Tuning a minibinder against a Microbacterium DUF1963 protein

The target is a DUF1963 domain-containing protein from Microbacterium. Its site is a surface of strands and loops, where leucines and aromatic rings lie beside charged side chains and accessible backbone.

Target sequence: MSPNPVYAIPWTVARDGPHPVLRNSSDEPLAYVRTVLANPAAGPPVGEPWGLVLPGDEIDLCLCDLDADNVTVNVAWQPLGTDAELVWQFVP

Starting binder, 69 residues: NPLSQFDFGGREEEYYRLYRELFEEAVARAEKTGRSVQKVFRELVRSRGFSEKDEIILMLLFYVFYVRN

This is the structural model for those sequences.
């Protein structure tokens, strides 16, 4: 969490199987989106760039080789027109 | 203007041509399969192995020309 004021989280997470799905539920495109999957027992964190994620786009987070009960997901993005990186963490 | 936020590096014509090619293919596949044009377009862009910058520009063009229009 940033030490600055709380900001609205544009993401919603659906989980209907082993793969959580991350959806941009805001009405704005989100730039420089990156996901980092961390499982301390499984080795180094796994990161993936997603570029520009449009309203309604979904990201399928592949946890195929990970123990989902021990994974944390960090999502980073930038609002268009800024260089400020925002971060949100969740447990799938 | 969201397009003004990104530096095309003098490659505007190249990006527009590539966008049109990918968009036309996405529309064709979406019509044949009943899938969302947006989902198909993203899949096409991702499958081509573009740099992060190129991917962002192509998705931005899709947003400006298709989603907002």
């Amino acid at each position: 969490m940033s030490p600055n004021p709380v900001y609205a989280i544009p993401w919603t997470v659906a989980r209907d199987g082993p793969h959580p799905v991350l959806r941009n539920s805001s009405d704005e495109p989100l730039a420089y989106v990156r996901t980092v999957l961390a499982n301390p027992a499984a080795g180094p964190p796994v990161g993936e760039p997603w570029g520009l994620v449009l309203p309604g786009d979904e990201i399928d987070l592949c946890l195929c080789d990970l123990d989902a009960d021990n994974v944390t997901v960090n999502v980073a993005w930038q609002p268009l027109g800024t260089d400020a990186e925002l971060v949100w963490q969740f447990v799938p | 203007n969201p397009l003004s936020q990104f530096d095309f590096g003098g490659r505007e014509e190249e990006y527009y041509r590539l966008y049109r090619e990918l968009f036309e293919e996405a529309v064709a596949r979406a019509e044949k399969t009943g899938r969302s044009v947006q989902k198909v377009f993203r899949e096409l862009v991702r499958s081509r192995g573009f740099s992060e910058k190129d991917e962002i520009i192509l998705m931005l063009l899709f947003y400006v020309f298709y989603v907002r229009n």

Binder helix 2 supplies mostly polar contacts, reaching the target's backbone and its acidic E48, D57 and E58. Helix 3 covers target Y32, L52 and L54, and the binder's N-terminal loop lies by target L80. All structures here are models, and every effect on binding is predicted from them, not measured. Each variant is compared with the template, the best design so far, from which it is made.

The first variant combines F6->Y in the binder's N-terminal loop with R46->Y in helix 2, and predicted binding is essentially unchanged. F6 rests against target Y32 and L80, whereas tyrosine only grazes Y32. At position 46, tyrosine gives up the salt bridge to target E48 but stays against W50, and hydrogen-bonds to the backbone of W50 and L52 instead of P49. Gains and losses may cancel. A tie leaves the template as it is.

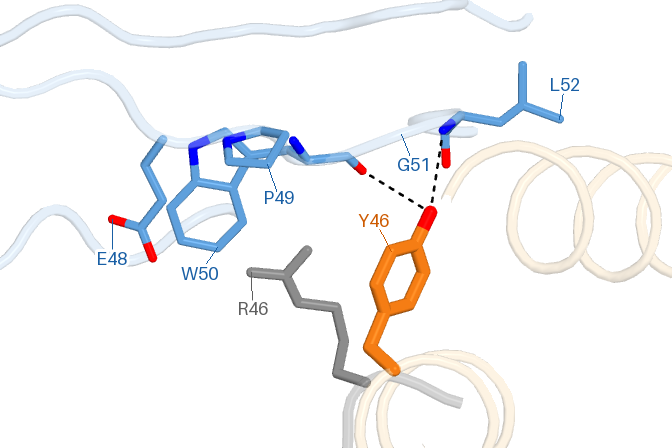
R46->Y, with the old side chain in gray, the new one in orange, and target E48, P49, W50, G51 and L52 in blue. Only one of the repeated predictions is pictured each time, with dashes for its possible hydrogen bonds; a bond that most other predictions lack is treated as absent in the text.

M59->F, in helix 3, scores level with the template. Methionine touches target L52 and L54, while the ring reaches only L52. The position seems to accept another hydrophobic shape without profiting from it.

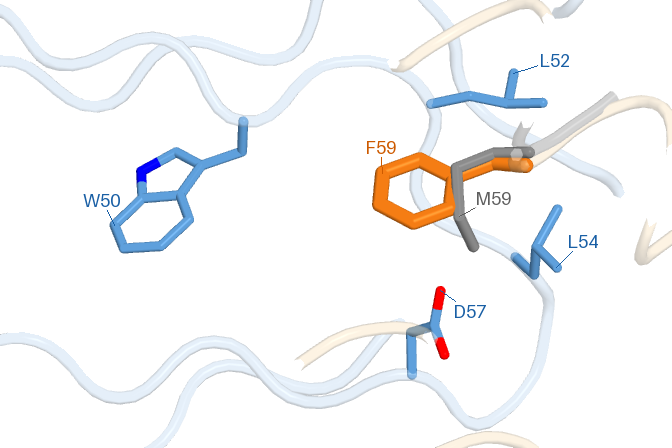
M59->F beside target W50, L52, L54 and D57.

With Q38->Y and R46->F, both in helix 2, the modelled interface deteriorates. Y38 still meets target L54 and D57 but loses glutamine's hydrogen bond to the P55 backbone. F46 stays on target W50 without arginine's bonds to E48 and P49. The salt bridges from binder K39 and R42 to target E58 and D57 also go. Thinning this polar network probably outweighs a new contact between binder L60 and target L80, though neither mutation can be blamed alone.

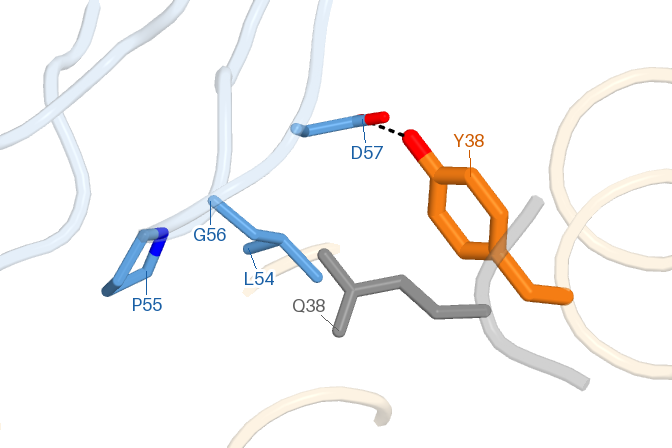
Q38->Y beside target L54, P55, G56 and D57.

F62->W, in helix 3, sharply reduces predicted binding. Phenylalanine sits against target L54, which tryptophan hardly reaches, and binder Q38 loses its hold on target L54 and P55. The larger ring may fit poorly enough to disturb its neighbor.

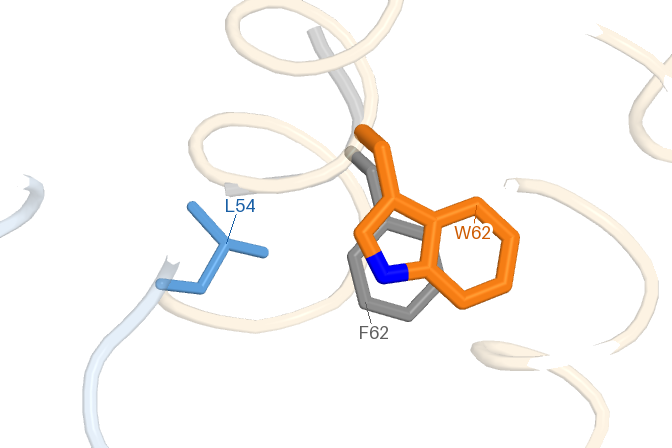
F62->W beside target L54.

Pairing P2->R in the N-terminal loop with E52->T in helix 3 puts the variant behind in the prediction. Position 2 only brushes target L80 with either residue. Binder E52, however, leans on target Y32 and forms a salt bridge with R34, and the short, neutral threonine trades these for a faint touch on P49. That is the likelier source of the loss.

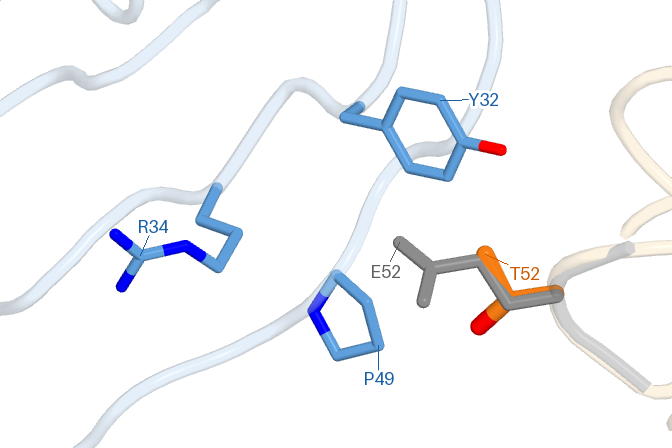
E52->T beside target Y32, R34 and P49.

F6->V together with R46->K scores below the template. Valine has no lasting contact with the target, where phenylalanine reaches Y32 and L80. Lysine retains arginine's contacts with target E48, P49 and W50. The missing ring is the more visible change, but this pair cannot tell us which mutation is responsible.

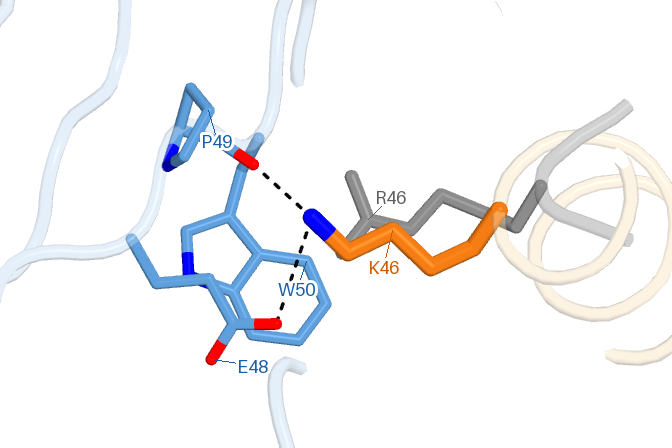
R46->K beside target E48, P49 and W50.

Y63->R, in helix 3, comes out far behind in the prediction. Tyrosine lies against target P29 and L54, a nonpolar surface suited to an aromatic ring. The variant cannot be placed reliably on the target, so its contacts are unknown, but a flexible, charged side chain is plausibly a poor cover for that patch.

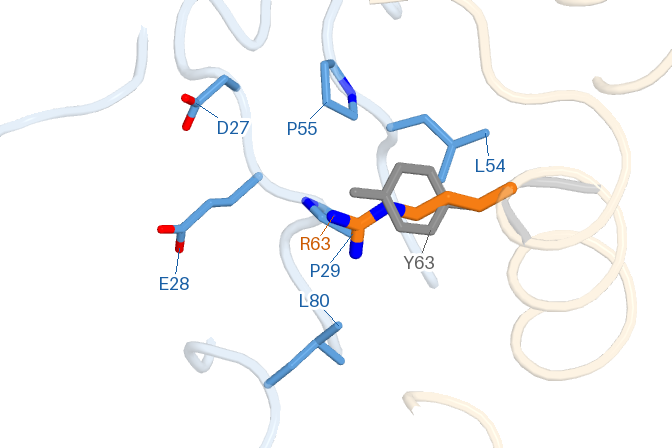
Y63->R, laid onto the template's pose, beside target D27, E28, P29, L54, P55 and L80.

I56->F, also in helix 3, makes little difference to predicted binding. Isoleucine nestles against target Y32, G51 and L52, and phenylalanine exchanges G51 for A31. Binder E52 meanwhile gains contact with target P49 but loses its salt bridge to R34. There appears to be room for a ring, with no net reward.

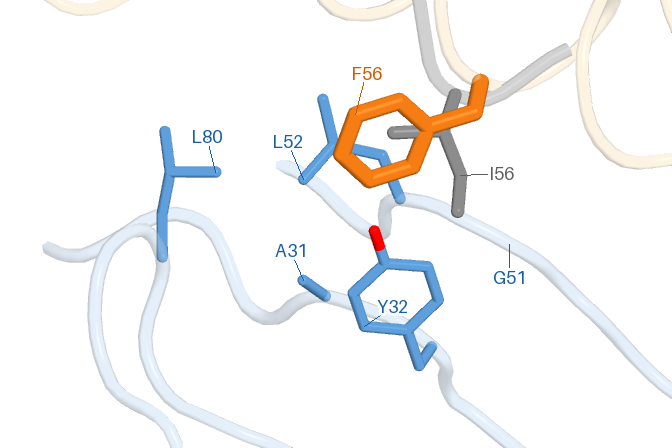
I56->F beside target A31, Y32, G51, L52 and L80.

A variant carrying I56->S and F62->Y also roughly ties by the score. Serine replaces hydrophobic contact with a hydrogen bond to the backbone of target L52, and Y62 stays on target L54 as tryptophan does not. Binder F6 lets go of target L80, and binder E52 loses target R34 while gaining G51. The new hydrogen bond may help offset the losses.

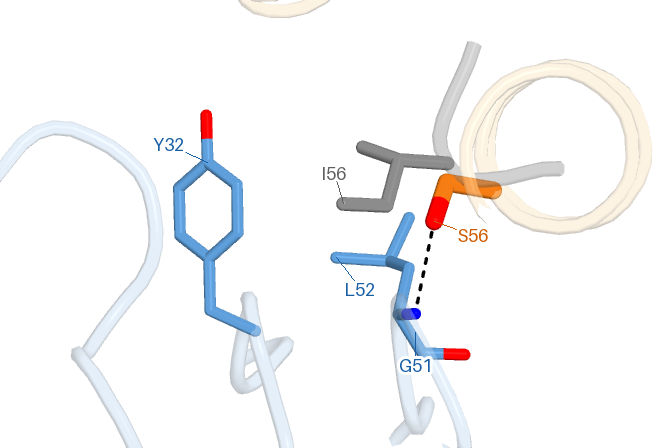
I56->S beside target Y32, G51 and L52.

With E52->K, the modelled interface deteriorates badly. The contacts with target Y32 and R34 vanish, lysine merely skims P49, W50 and G51, and binder I56 also parts from target Y32. Putting a positive charge near target R34 probably turns attraction into repulsion, which would fit the milder loss in the variant carrying neutral threonine.

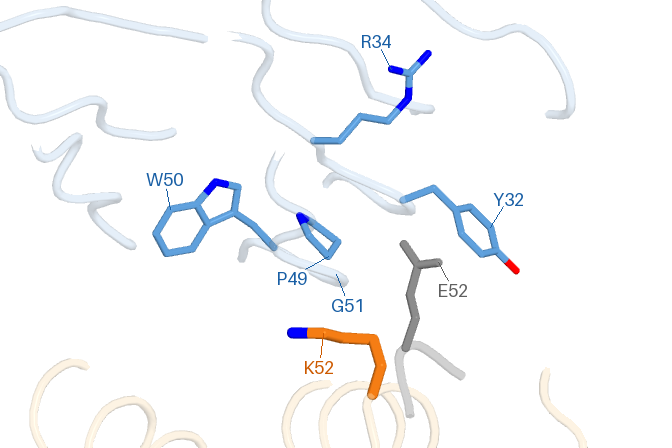
E52->K beside target Y32, R34, P49, W50 and G51.

R46->K on its own reduces predicted binding. Lysine keeps the salt bridge to target E48, the hydrogen bond to the P49 backbone and the contact with W50, so the contacts do not explain the result. Arginine's flat guanidinium group may simply suit this spot better. The earlier loss with F6->V therefore cannot be assigned to valine.

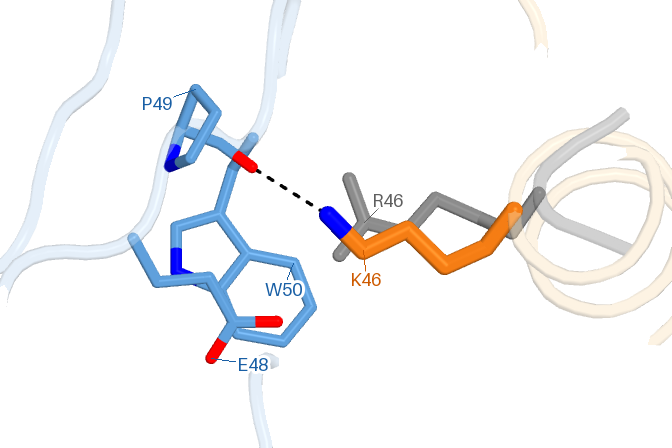
R46->K with target E48, P49 and W50.

P2->L and N69->Q, in the loops at opposite ends of the binder, together improve predicted binding. Leucine settles against target L80, which proline only brushes, while position 69 makes no stable target contact either way. The added hydrophobic contact is the likelier cause, although it is not tested alone. The salt bridge from binder K39 to target E58 disappears, suggesting it is dispensable. Both mutations enter the template.

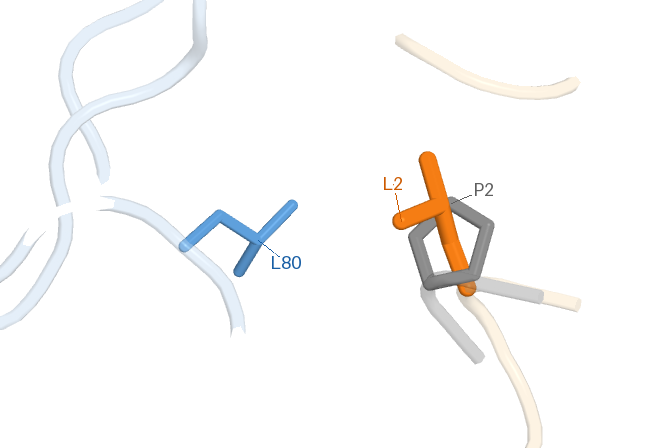
P2->L beside target L80.

On this new template, Q38->K is inferior by the score. Lysine forms a salt bridge with target D57 but gives up glutamine's contact with L54 and its hydrogen bond to the P55 backbone. Binder F62 also slips off target L54. A charge pair apparently cannot replace glutamine's fit.

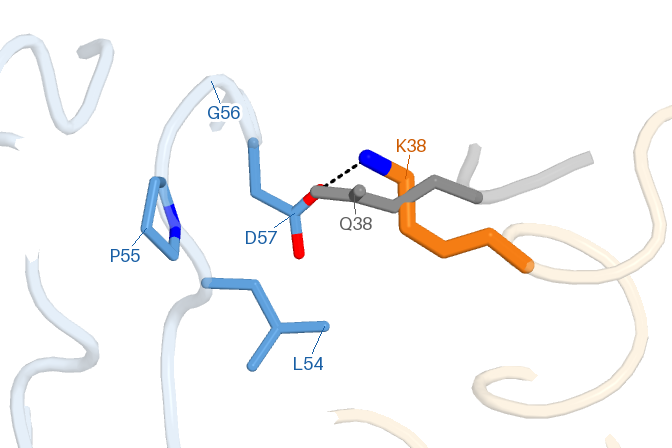
Q38->K beside target L54, P55, G56 and D57.

R46->V falls behind in the prediction. Valine holds none of arginine's contacts with target E48, P49 and W50, presumably because it is short and nonpolar. Binder E52 loses its contact with target Y32 as well.

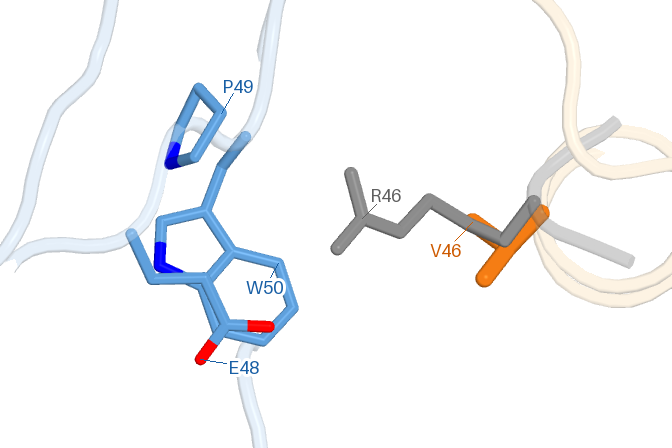
R46->V beside target E48, P49 and W50.

I56->V scores below the template. One methylene smaller, valine still touches target G51 and L52 but no longer reaches Y32. Among the earlier substitutions here, phenylalanine keeps that contact and serine adds a backbone hydrogen bond, so valine may suffer because it does neither.

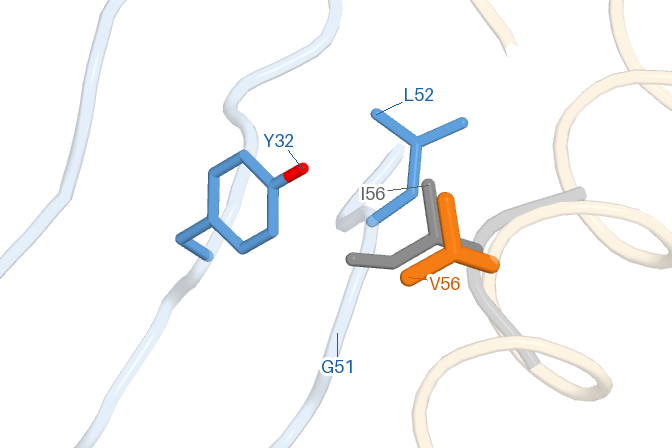
I56->V beside target Y32, G51 and L52.

With Q5->L, in the N-terminal loop, the modelled interface improves. Q5 hydrogen-bonds to the backbone of target G81 in the starting design, but in the current template it only grazes L80 and G81. Leucine rests against both. Binder F6 regains target Y32, although binder L2 loses its contact with target L80. A nonpolar side chain seems a better partner for this target loop, and L5 joins the template.

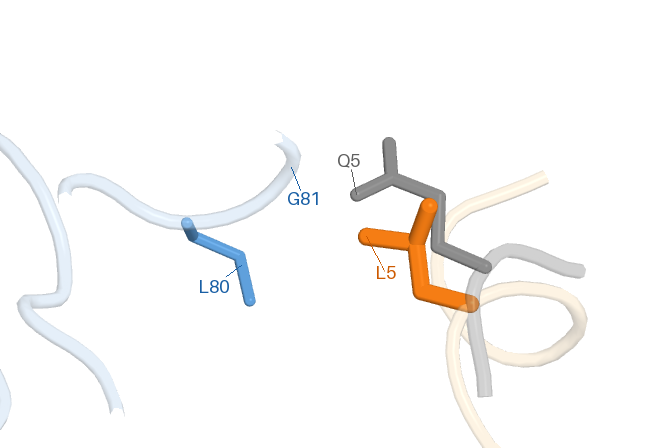
Q5->L beside target L80 and G81.

Combining A30->S in helix 1 with Q38->K greatly reduces predicted binding. Position 30 has no persistent target contact as either residue. Lysine again abandons target L54 and P55 for a salt bridge to D57. In the binder's loop, F6 loses target Y32 while L2 returns to target L80.

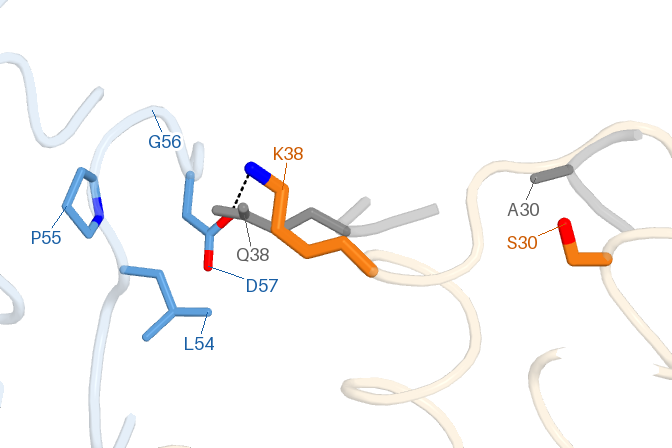
Q38->K and A30->S, with target L54, P55, G56 and D57.

Q38->K alone also comes out behind this template in the prediction, though less severely. Lysine makes the same trade, and binder F62 loses target L54. The larger drop in the pair suggests that A30->S adds a cost, perhaps because serine favors a helix less than alanine does, but no direct contact accounts for it.

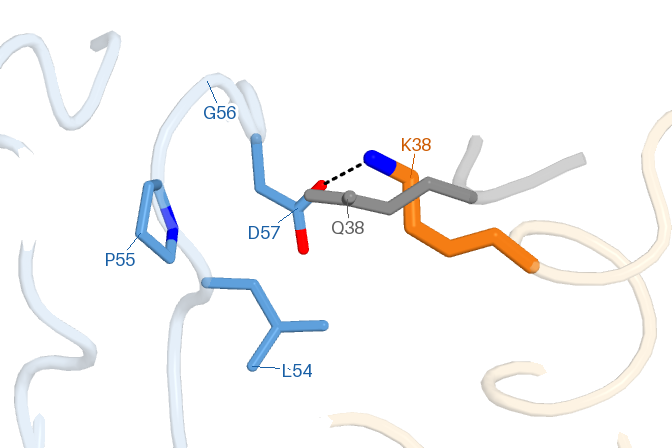
Q38->K with target L54, P55, G56 and D57.

E24->A, in helix 1, leaves predicted binding about where it is. Neither side chain engages the target in a lasting way, and the template keeps its glutamate.

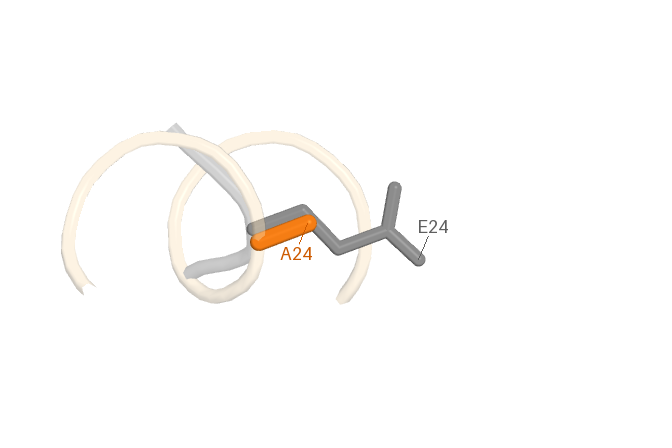
E24->A, with no target residue close enough to be drawn.

The best design thus carries P2->L, Q5->L and N69->Q. It scores far above the starting binder, and its interface is predicted with confidence.

Final sequence: NLLSLFDFGGREEEYYRLYRELFEEAVARAEKTGRSVQKVFRELVRSRGFSEKDEIILMLLFYVFYVRQ

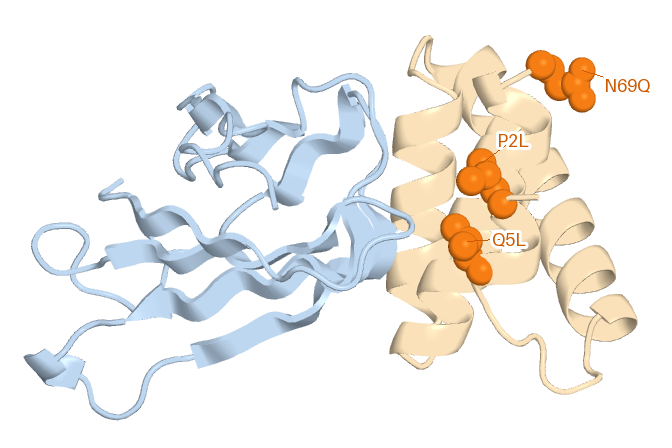
The final complex, with the target in pale blue, the binder in pale orange and the side chains that differ from the start as orange spheres.

The predictions favor a binder that pairs precise polar contacts with well-sized hydrophobic ones. On helix 2, that means glutamine at 38 for target L54, P55 and D57, and arginine at 46 for target E48, P49 and W50. Binder R42, never varied, ties target D57 to the backbone of W50 and L52. On helix 3, glutamate at 52 complements target R34, while binder I56, M59, L60, F62 and Y63 cover the nonpolar surface around target P29, Y32, L52 and L54. The predicted gains appear to come from the N-terminal loop, where leucine at 5, and probably at 2, joins F6 near target L80.

The predictions disfavor lysine at binder positions 38, 46 and 52, valine at 46 or 56, tryptophan at 62 and arginine at 63. Phenylalanine at 56 or 59 is tolerated without benefit. In these models, a salt bridge alone does not make a substitution worthwhile: the favored design preserves its backbone hydrogen bonds and adds hydrophobic contact where the fit is loose.